# Fitting a minibinder to an Smr/MutS family protein

A phenylalanine in a loop, with a proline just before it, is the most distinctive residue of this site on an Smr/MutS family protein from Oscillospiraceae. Nearby lie a tyrosine, an asparagine and several arginines. The binder is a helical miniprotein of 76 residues.

Target sequence: MAGCQIINIESGRPTVDVARARLNQSLRNAKSAGYTVAKVIHGYGSSGTGGAIKADVQRVLQQKRSAGQIKAYVKGEDFSPFDASARLIVERCPQMARDIDYNRQNHGVTIVLL

Starting binder: QKLSKREQFAKNMKRLKRFAKKNRDPEEVAAVIKAVREDLERLYGDSDDEDDADDKKYFQKELRKMLKALRKALAA

Modelled complex:
């Protein structure tokens, strides 16, 4: 069942540039493999590399959505019925409503509709 | 401490009521109500537990009341 692919871009504490390259390649691979949704694990924080990676992920995903390369995305803290992108994600992949991060305000992930 | 299924959904219902009160677009409020109803079905849909069935009926009734009130307000 090709519902959600988990993509960890923070493992090994990479630089922002390395994390971005990993994000781009893994999203291409997930889409090519037929996944509907990707869960990007990037971490977070008020400072440090975790926060910088999250910020860059948001920037990159905004650009990809504008370019039509992804259909939608939502930060883990907003992954709930109260967010329009989250509702679209659950509509296209209903099992995401049972995902461990749904309604949990996990600041360390972003959910992407491929 | 993990919240029970009922407690978790009760928190969603409180949040929904606050969401609806914030001068939101009525069409968006309706979409959120529909999404919360669908989440209720997914959360409770396969349970044979009698308490779960009672909880589901309670929340279904509450969501129907909210939708009816919204439709009445839009018709005014």
């Amino acid at each position: 069942m090709a519902g959600c692919q988990i993509i960890n871009i923070e493992s090994g504490r990479p630089t922002v540039d390395v994390a971005r390259a990993r994000l781009n390649q893994s999203l291409r691979n997930a889409k090519s493999a037929g996944y509907t949704v990707a869960k990007v694990i990037h971490g977070y924080g008020s400072s440090g590399t975790g926060g910088a990676i999250k910020a860059d992920v948001q920037r990159v995903l905004q650009q990809k959505r504008s370019a039509g390369q992804i259909k939608a995305y939502v930060k883990g803290e907003d992954f709930s019925p109260f967010d329009a992108s989250a509702r679209l994600i659950v509509e296209r992949c209903p099992q995401m409503a049972r995902d461990i991060d749904y309604n949990r305000q996990n600041h360390g992930v972003t959910i992407v509709l491929l | 401490q993990k919240l029970s299924k009922r407690e978790q959904f009760a928190k969603n219902m409180k949040r929904l009521k606050r969401f609806a009160k914030k001068n939101r677009d009525p069409e968006e409020v309706a979409a959120v109500i529909k999404a919360v109803r669908e989440d209720l079905e997914r959360l409770y849909g396969d349970s044979d537990d009698e308490d779960d069935a009672d909880d589901k009926k309670y929340f279904q009734k509450e969501l129907r009341k909210m939708l009816k009130a919204l439709r009445k307000a839009l018709a005014a």

Every structure and outcome here is computed, and none comes from a binding measurement. Each step makes one or more swaps in the incumbent, the best design so far, and is judged against it.

At the start, the binder's Arg15, Leu16 and Phe19 on helix 1 and Val32 on helix 2 surround target Phe82. Also on helix 2, Ala35 and Val36 meet target Pro81, Glu28 forms a salt bridge with target Arg87, and Arg42 lies against target Ala97.

## Step 1: D39N

D39N, on helix 2, ranks lower than the starting design. Binder Asp39 rests against target Tyr102 and hydrogen-bonds to it, whereas the Asn39 variant cannot be placed reliably on the target. Perhaps the neutral amide is a poorer hydrogen-bond partner than the carboxylate while remaining costly to bury. Asp39 stays.

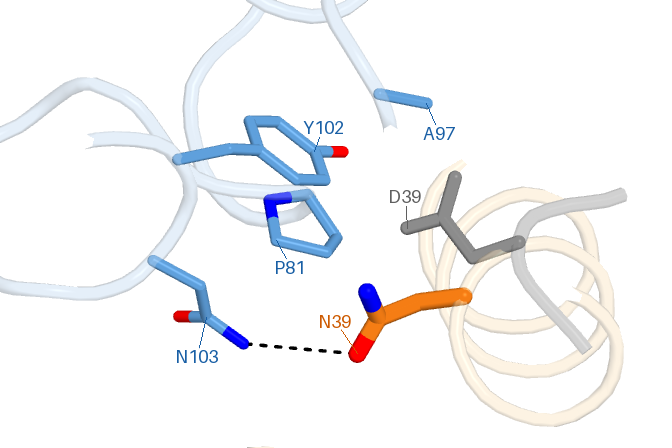
D39N near target Pro81, Tyr102 and Asn103, with the old side chain gray, the new one orange and the target's residues blue. Each close-up shows one of several predicted models, with close polar atoms joined by dashes; a bond that most other predictions lack is treated as absent in the text.

## Step 2: D39L

With D39L, predicted affinity increases. Leucine gives up the hydrogen bond to target Tyr102 but lies against Pro81, Tyr102 and Asn103, suggesting that this patch suits a nonpolar side chain. Elsewhere, binder Asn12 gains a hydrogen bond to target Asn103, binder Glu28 and Val32 settle against target Arg87, and binder Arg42 leaves target Ala97. This variant becomes the incumbent.

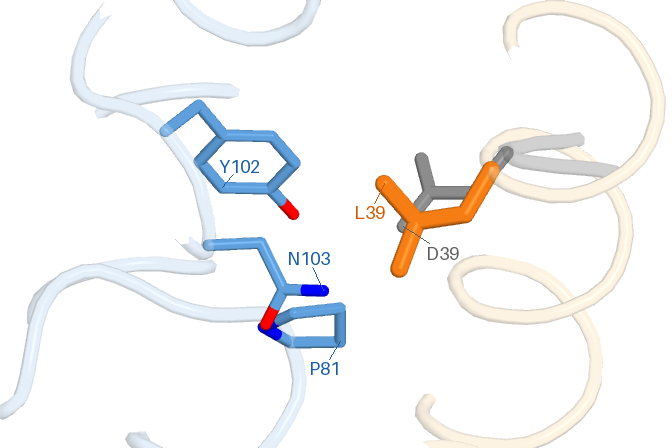
D39L beside target Pro81, Tyr102 and Asn103, with the old binder laid onto the new pose.

## Step 3: N12T and L39I

Together, N12T and L39I are favored by the calculation. On helix 1, Thr12 preserves the hydrogen bond to target Asn103 and adds contact with Phe82, as befits a side chain bearing both a hydroxyl and a methyl group. Binder Ile39 meets the same target residues as leucine. Neither swap is tested alone, so they share the credit, and both are carried forward.

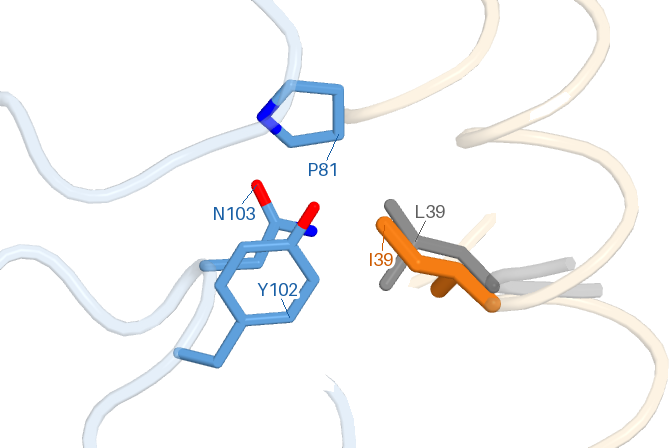
L39I with target Pro81, Tyr102 and Asn103.

## Step 4: V32L

V32L is predicted to destabilize the complex substantially. Binder Val32, on helix 2, touches target Pro81, Phe82 and Arg87. Leucine keeps Pro81 and Phe82 but loses Arg87, and binder Val36 slips away from Phe82. The longer side chain may fit poorly in a space that valine already fills, so Val32 remains.

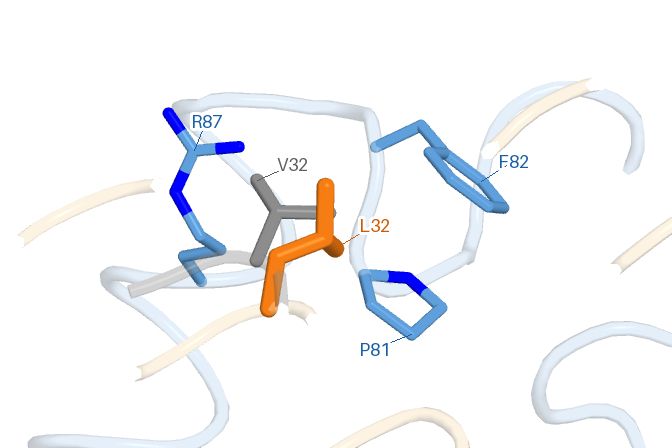
V32L among target Pro81, Phe82 and Arg87.

## Step 5: L16I

L16I, on helix 1, ranks far lower. Either isomer touches target Phe82, but the surroundings change. Binder Thr12 loses both Phe82 and its hydrogen bond to Asn103, and binder Glu28 no longer nestles against Arg87. New contacts, from binder Ala35 to target Arg87 and from binder Arg42 to target Pro94, do not compensate. Branching nearer the backbone may disturb how the helices sit. Leu16 is retained.

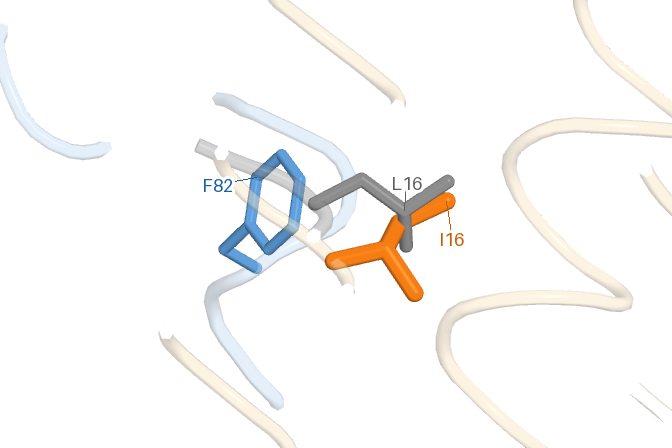
L16I next to target Phe82.

## Step 6: Q8W

The calculation strongly disfavors Q8W. Binder Gln8 only grazes target Arg104, and with tryptophan no dependable binding arrangement emerges. An indole ring can stack with arginine in principle, but it may be too bulky here. So faint an original contact does little to explain the result, and the swap is dropped.

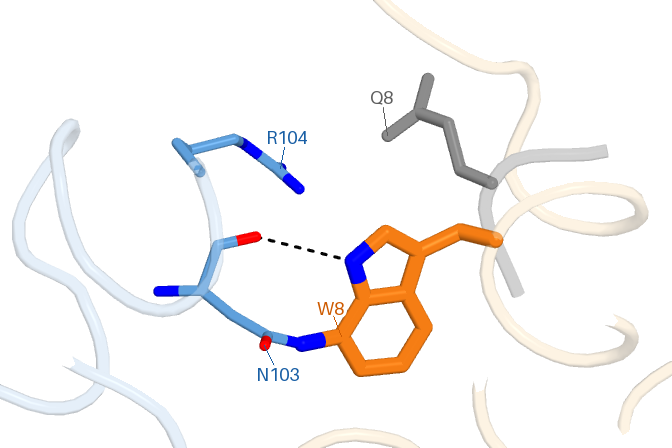
Q8W near target Asn103 and Arg104.

## Step 7: A35Y and R42Q

The helix 2 pair A35Y and R42Q is predicted to be highly deleterious. Tyr35 touches target Pro81 as alanine does. Binder Arg42 lies against the like-charged target Arg98, while Gln42 finds no lasting partner. The binder shifts, breaking the contacts of its Thr12 with Phe82, Val32 with Arg87 and Ile39 with Pro81. The large ring may wedge the surfaces apart, though this step alone cannot separate the swaps. Neither is kept.

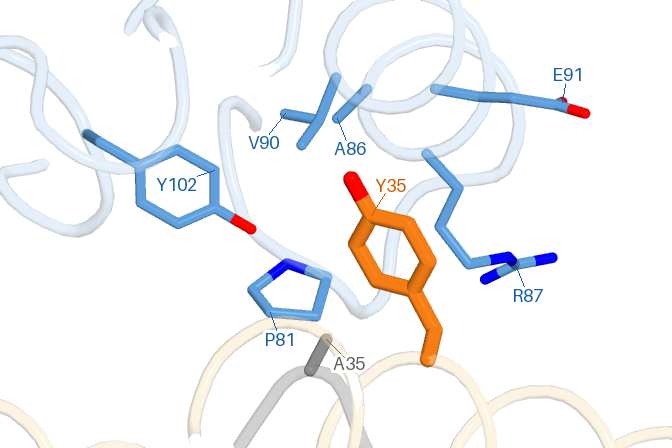
A35Y amid target Pro81, Ala86, Arg87, Val90, Glu91 and Tyr102.

## Step 8: R15P

Predicted affinity decreases sharply with R15P. Binder Arg15 lies against target Phe82, and the proline variant has no well-defined position on the target. Proline removes the long side chain and, lacking a backbone amide hydrogen, probably also distorts helix 1. The incumbent stands.

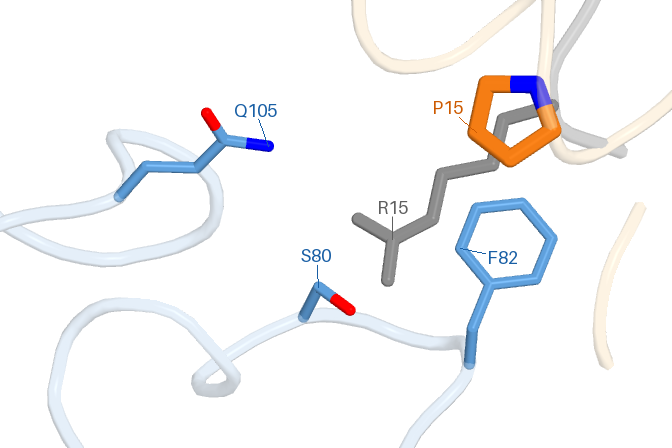
R15P near target Ser80, Phe82 and Gln105.

## Step 9: R15K and F19D

Combining R15K with F19D ranks far below the incumbent. Both original helix 1 residues flank target Phe82, and the variant's placement is uncertain. Lysine keeps the charge of arginine but lacks its flat guanidinium group, while aspartate puts a charge where an aromatic ring was. The latter is the harsher change chemically, but either could be responsible. Both are discarded.

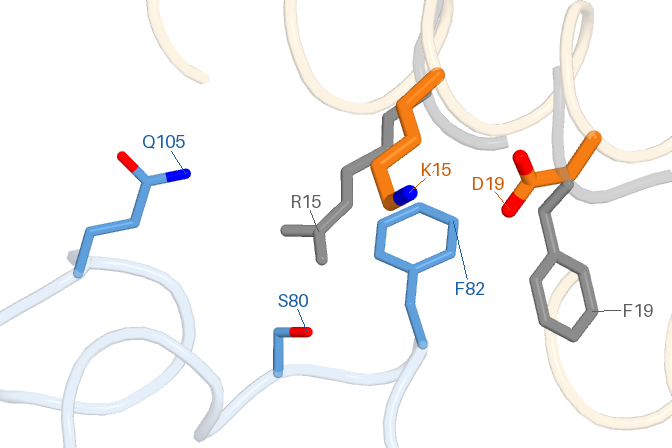
R15K and F19D around target Ser80, Phe82 and Gln105.

## Step 10: R15E and F19I

R15E with F19I is predicted to be strongly destabilizing. The model cannot settle on a complex once these neighbors of target Phe82 are replaced. Binder position 19 stays hydrophobic but loses its ring, and position 15 reverses its charge. Greasiness at 19 is evidently not enough in this combination, so Arg15 and Phe19 stay.

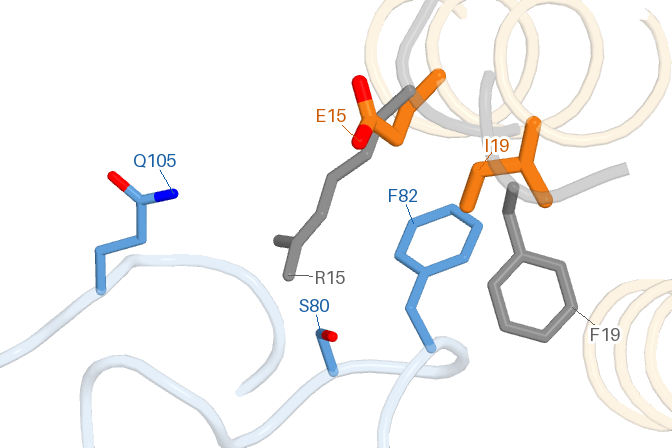
R15E and F19I around target Ser80, Phe82 and Gln105.

## Step 11: I39K

I39K is heavily disfavored by the calculation. Binder Ile39 sits against target Pro81, Tyr102 and Asn103, but lysine yields no trustworthy docking. Its positive charge would probably be partly buried with no acidic partner, on a face of the target already rich in arginine. Ile39 is kept.

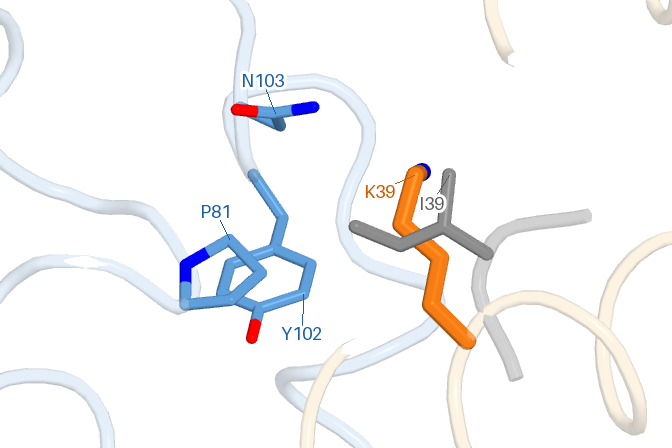
I39K facing target Pro81, Tyr102 and Asn103.

## Step 12: R15L and L16E

Making R15L and L16E together lowers predicted affinity greatly. Binder Arg15 and Leu16 both touch target Phe82, and the variant's binding mode is unresolved. Glutamate would bring a charge into the nonpolar surroundings of that ring, a plausible cause, although the loss of arginine may matter too. The incumbent is unchanged.

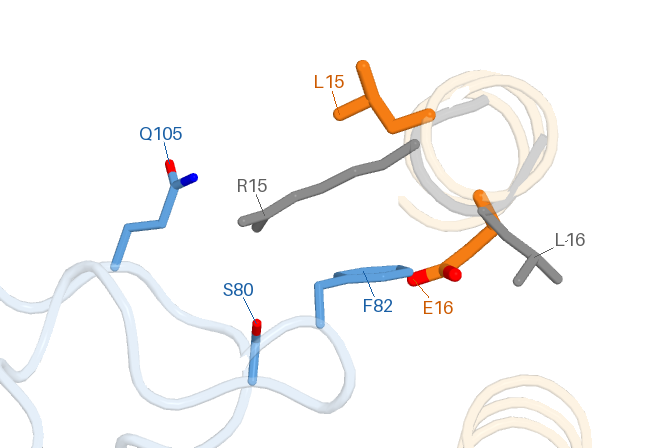
R15L and L16E near target Ser80, Phe82 and Gln105, with the variant laid onto the earlier design's pose.

## Step 13: R42Q

On its own, R42Q is predicted to be neutral. Binder Gln42 maintains contact with target Arg98, removes the like-charge pairing and hydrogen-bonds to the backbone of target Ala97. These apparent gains leave the ranking about the same, so Arg42 stays. The result also points to A35Y as the likely source of the loss in step 7.

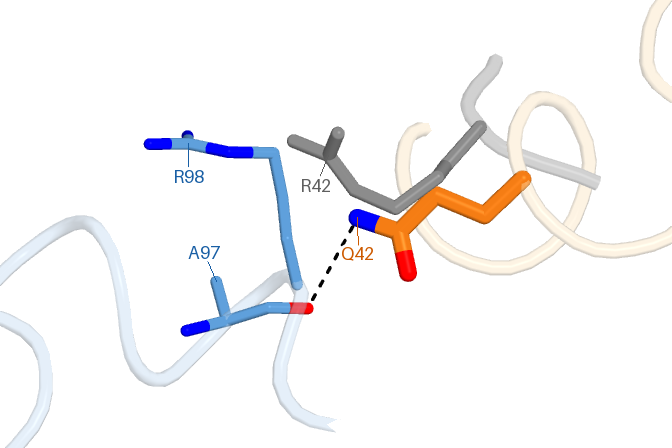
R42Q beside target Ala97 and Arg98.

## Step 14: F19L and E28A

The variant carrying F19L and E28A ranks much lower. Binder Leu19 does not hold the contact that phenylalanine makes with target Phe82. Ala28 cannot form the salt bridge with target Arg87 and instead touches Pro94, with the binder docked differently. Both swaps remove contacts that may orient the binder, and their effects cannot be separated. Neither goes forward.

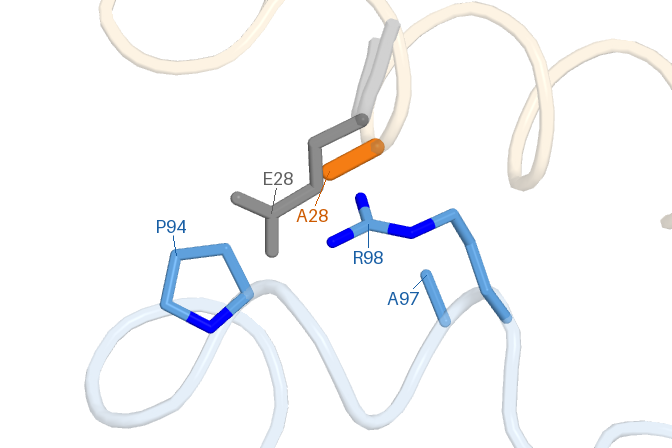
E28A near target Pro94, Ala97 and Arg98, with the old binder laid onto the new pose.

## Step 15: V32Y and I39L

V32Y plus I39L is predicted to be severely deleterious. The original binder residues flank target Pro81, with Val32 also reaching Phe82 and Arg87, and Ile39 reaching Tyr102 and Asn103. The variant gives no credible model of the complex. Since Leu39 is accommodated in step 2 and even leucine fares badly at 32, crowding by Tyr32 is the likelier cause. The pair is set aside.

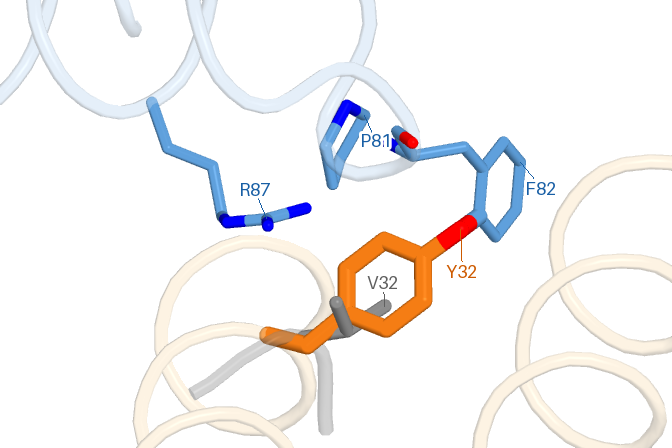
V32Y among target Pro81, Phe82 and Arg87.

## Step 16: R42I

R42I is predicted to stabilize the complex. Binder Ile42 lies against both target Ala97 and Arg98, with no like charge beside the latter. Because glutamine also removes the charge without improving the ranking, the benefit probably involves nonpolar contact with the alanine and the arginine's hydrocarbon stem. Binder Val36 loses touch with target Phe82, as in step 4, so that contact seems dispensable. Ile42 joins the incumbent.

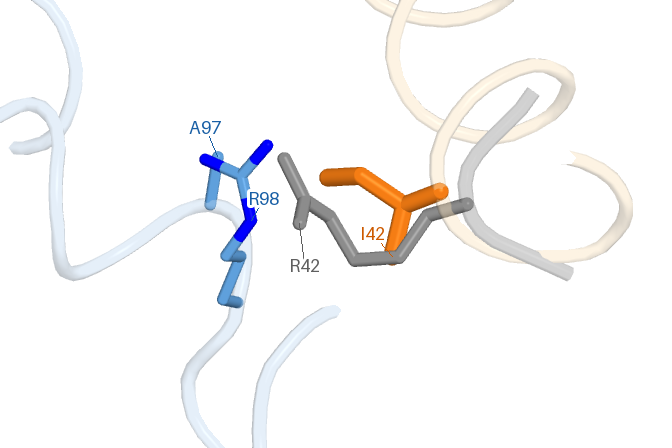
R42I beside target Ala97 and Arg98.

## Step 17: I39V

I39V leaves predicted affinity essentially unchanged. The shorter Val39 only brushes target Pro81, Tyr102 and Asn103, which isoleucine meets more fully. The contacts alone do not explain this tolerance, but nonpolar character may matter more here than filling the space. With no gain from the swap, Ile39 stays.

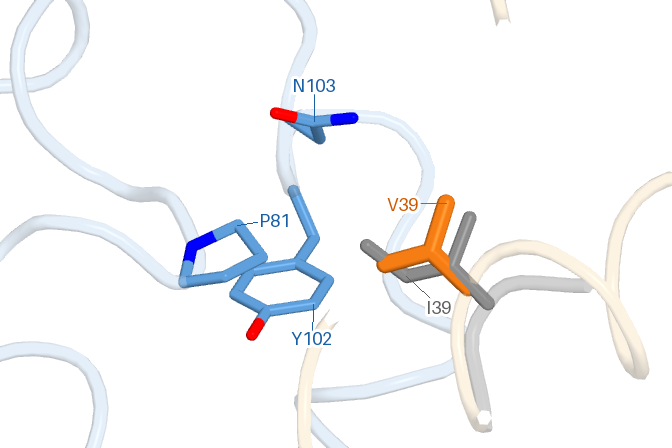
I39V with target Pro81, Tyr102 and Asn103.

## The best design

The best design is the one from step 16, which differs from the start by N12T, D39I and R42I. It ranks far higher than the starting binder, and its interface is predicted with confidence.

Final binder: QKLSKREQFAKTMKRLKRFAKKNRDPEEVAAVIKAVREILEILYGDSDDEDDADDKKYFQKELRKMLKALRKALAA

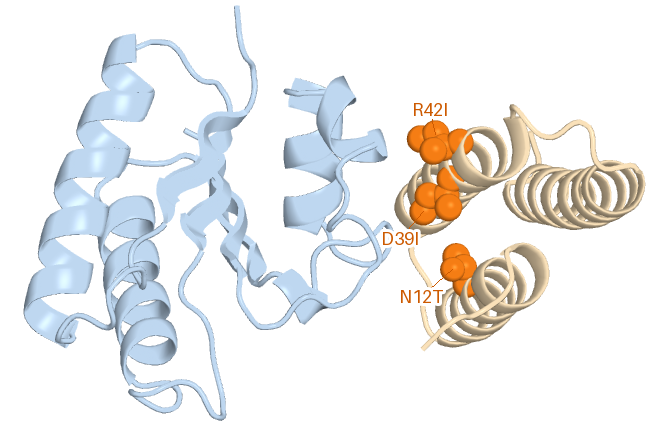
The whole final complex, with the target pale blue, the binder pale orange and the side chains that differ from the start as orange spheres.

## What this target wants

The predictions favor a closely fitted cradle for target Phe82, formed by binder Thr12, Arg15, Leu16, Phe19 and Val32. Shape appears to matter, since even isoleucine at 16 or leucine at 32 carries a large predicted cost. Every variant altering Arg15 or Phe19 also ranks far lower, although Phe19 is never changed alone.

Along helix 2, the calculation favors small Ala35 against target Pro81, with Val36 alongside. Position 39 suits an aliphatic residue facing Pro81, Tyr102 and Asn103, with isoleucine and valine about equal. At 42, isoleucine against Ala97 and Arg98 outranks both arginine and glutamine. The best design also retains the hydrogen bond from binder Thr12 to target Asn103 and the salt bridge from binder Glu28 to target Arg87, though neither is tested in isolation.

The predictions argue against proline at 15, tryptophan at 8, and lysine or asparagine at 39. From paired swaps, they also suggest avoiding tyrosine at 32 or 35 and acidic residues around target Phe82.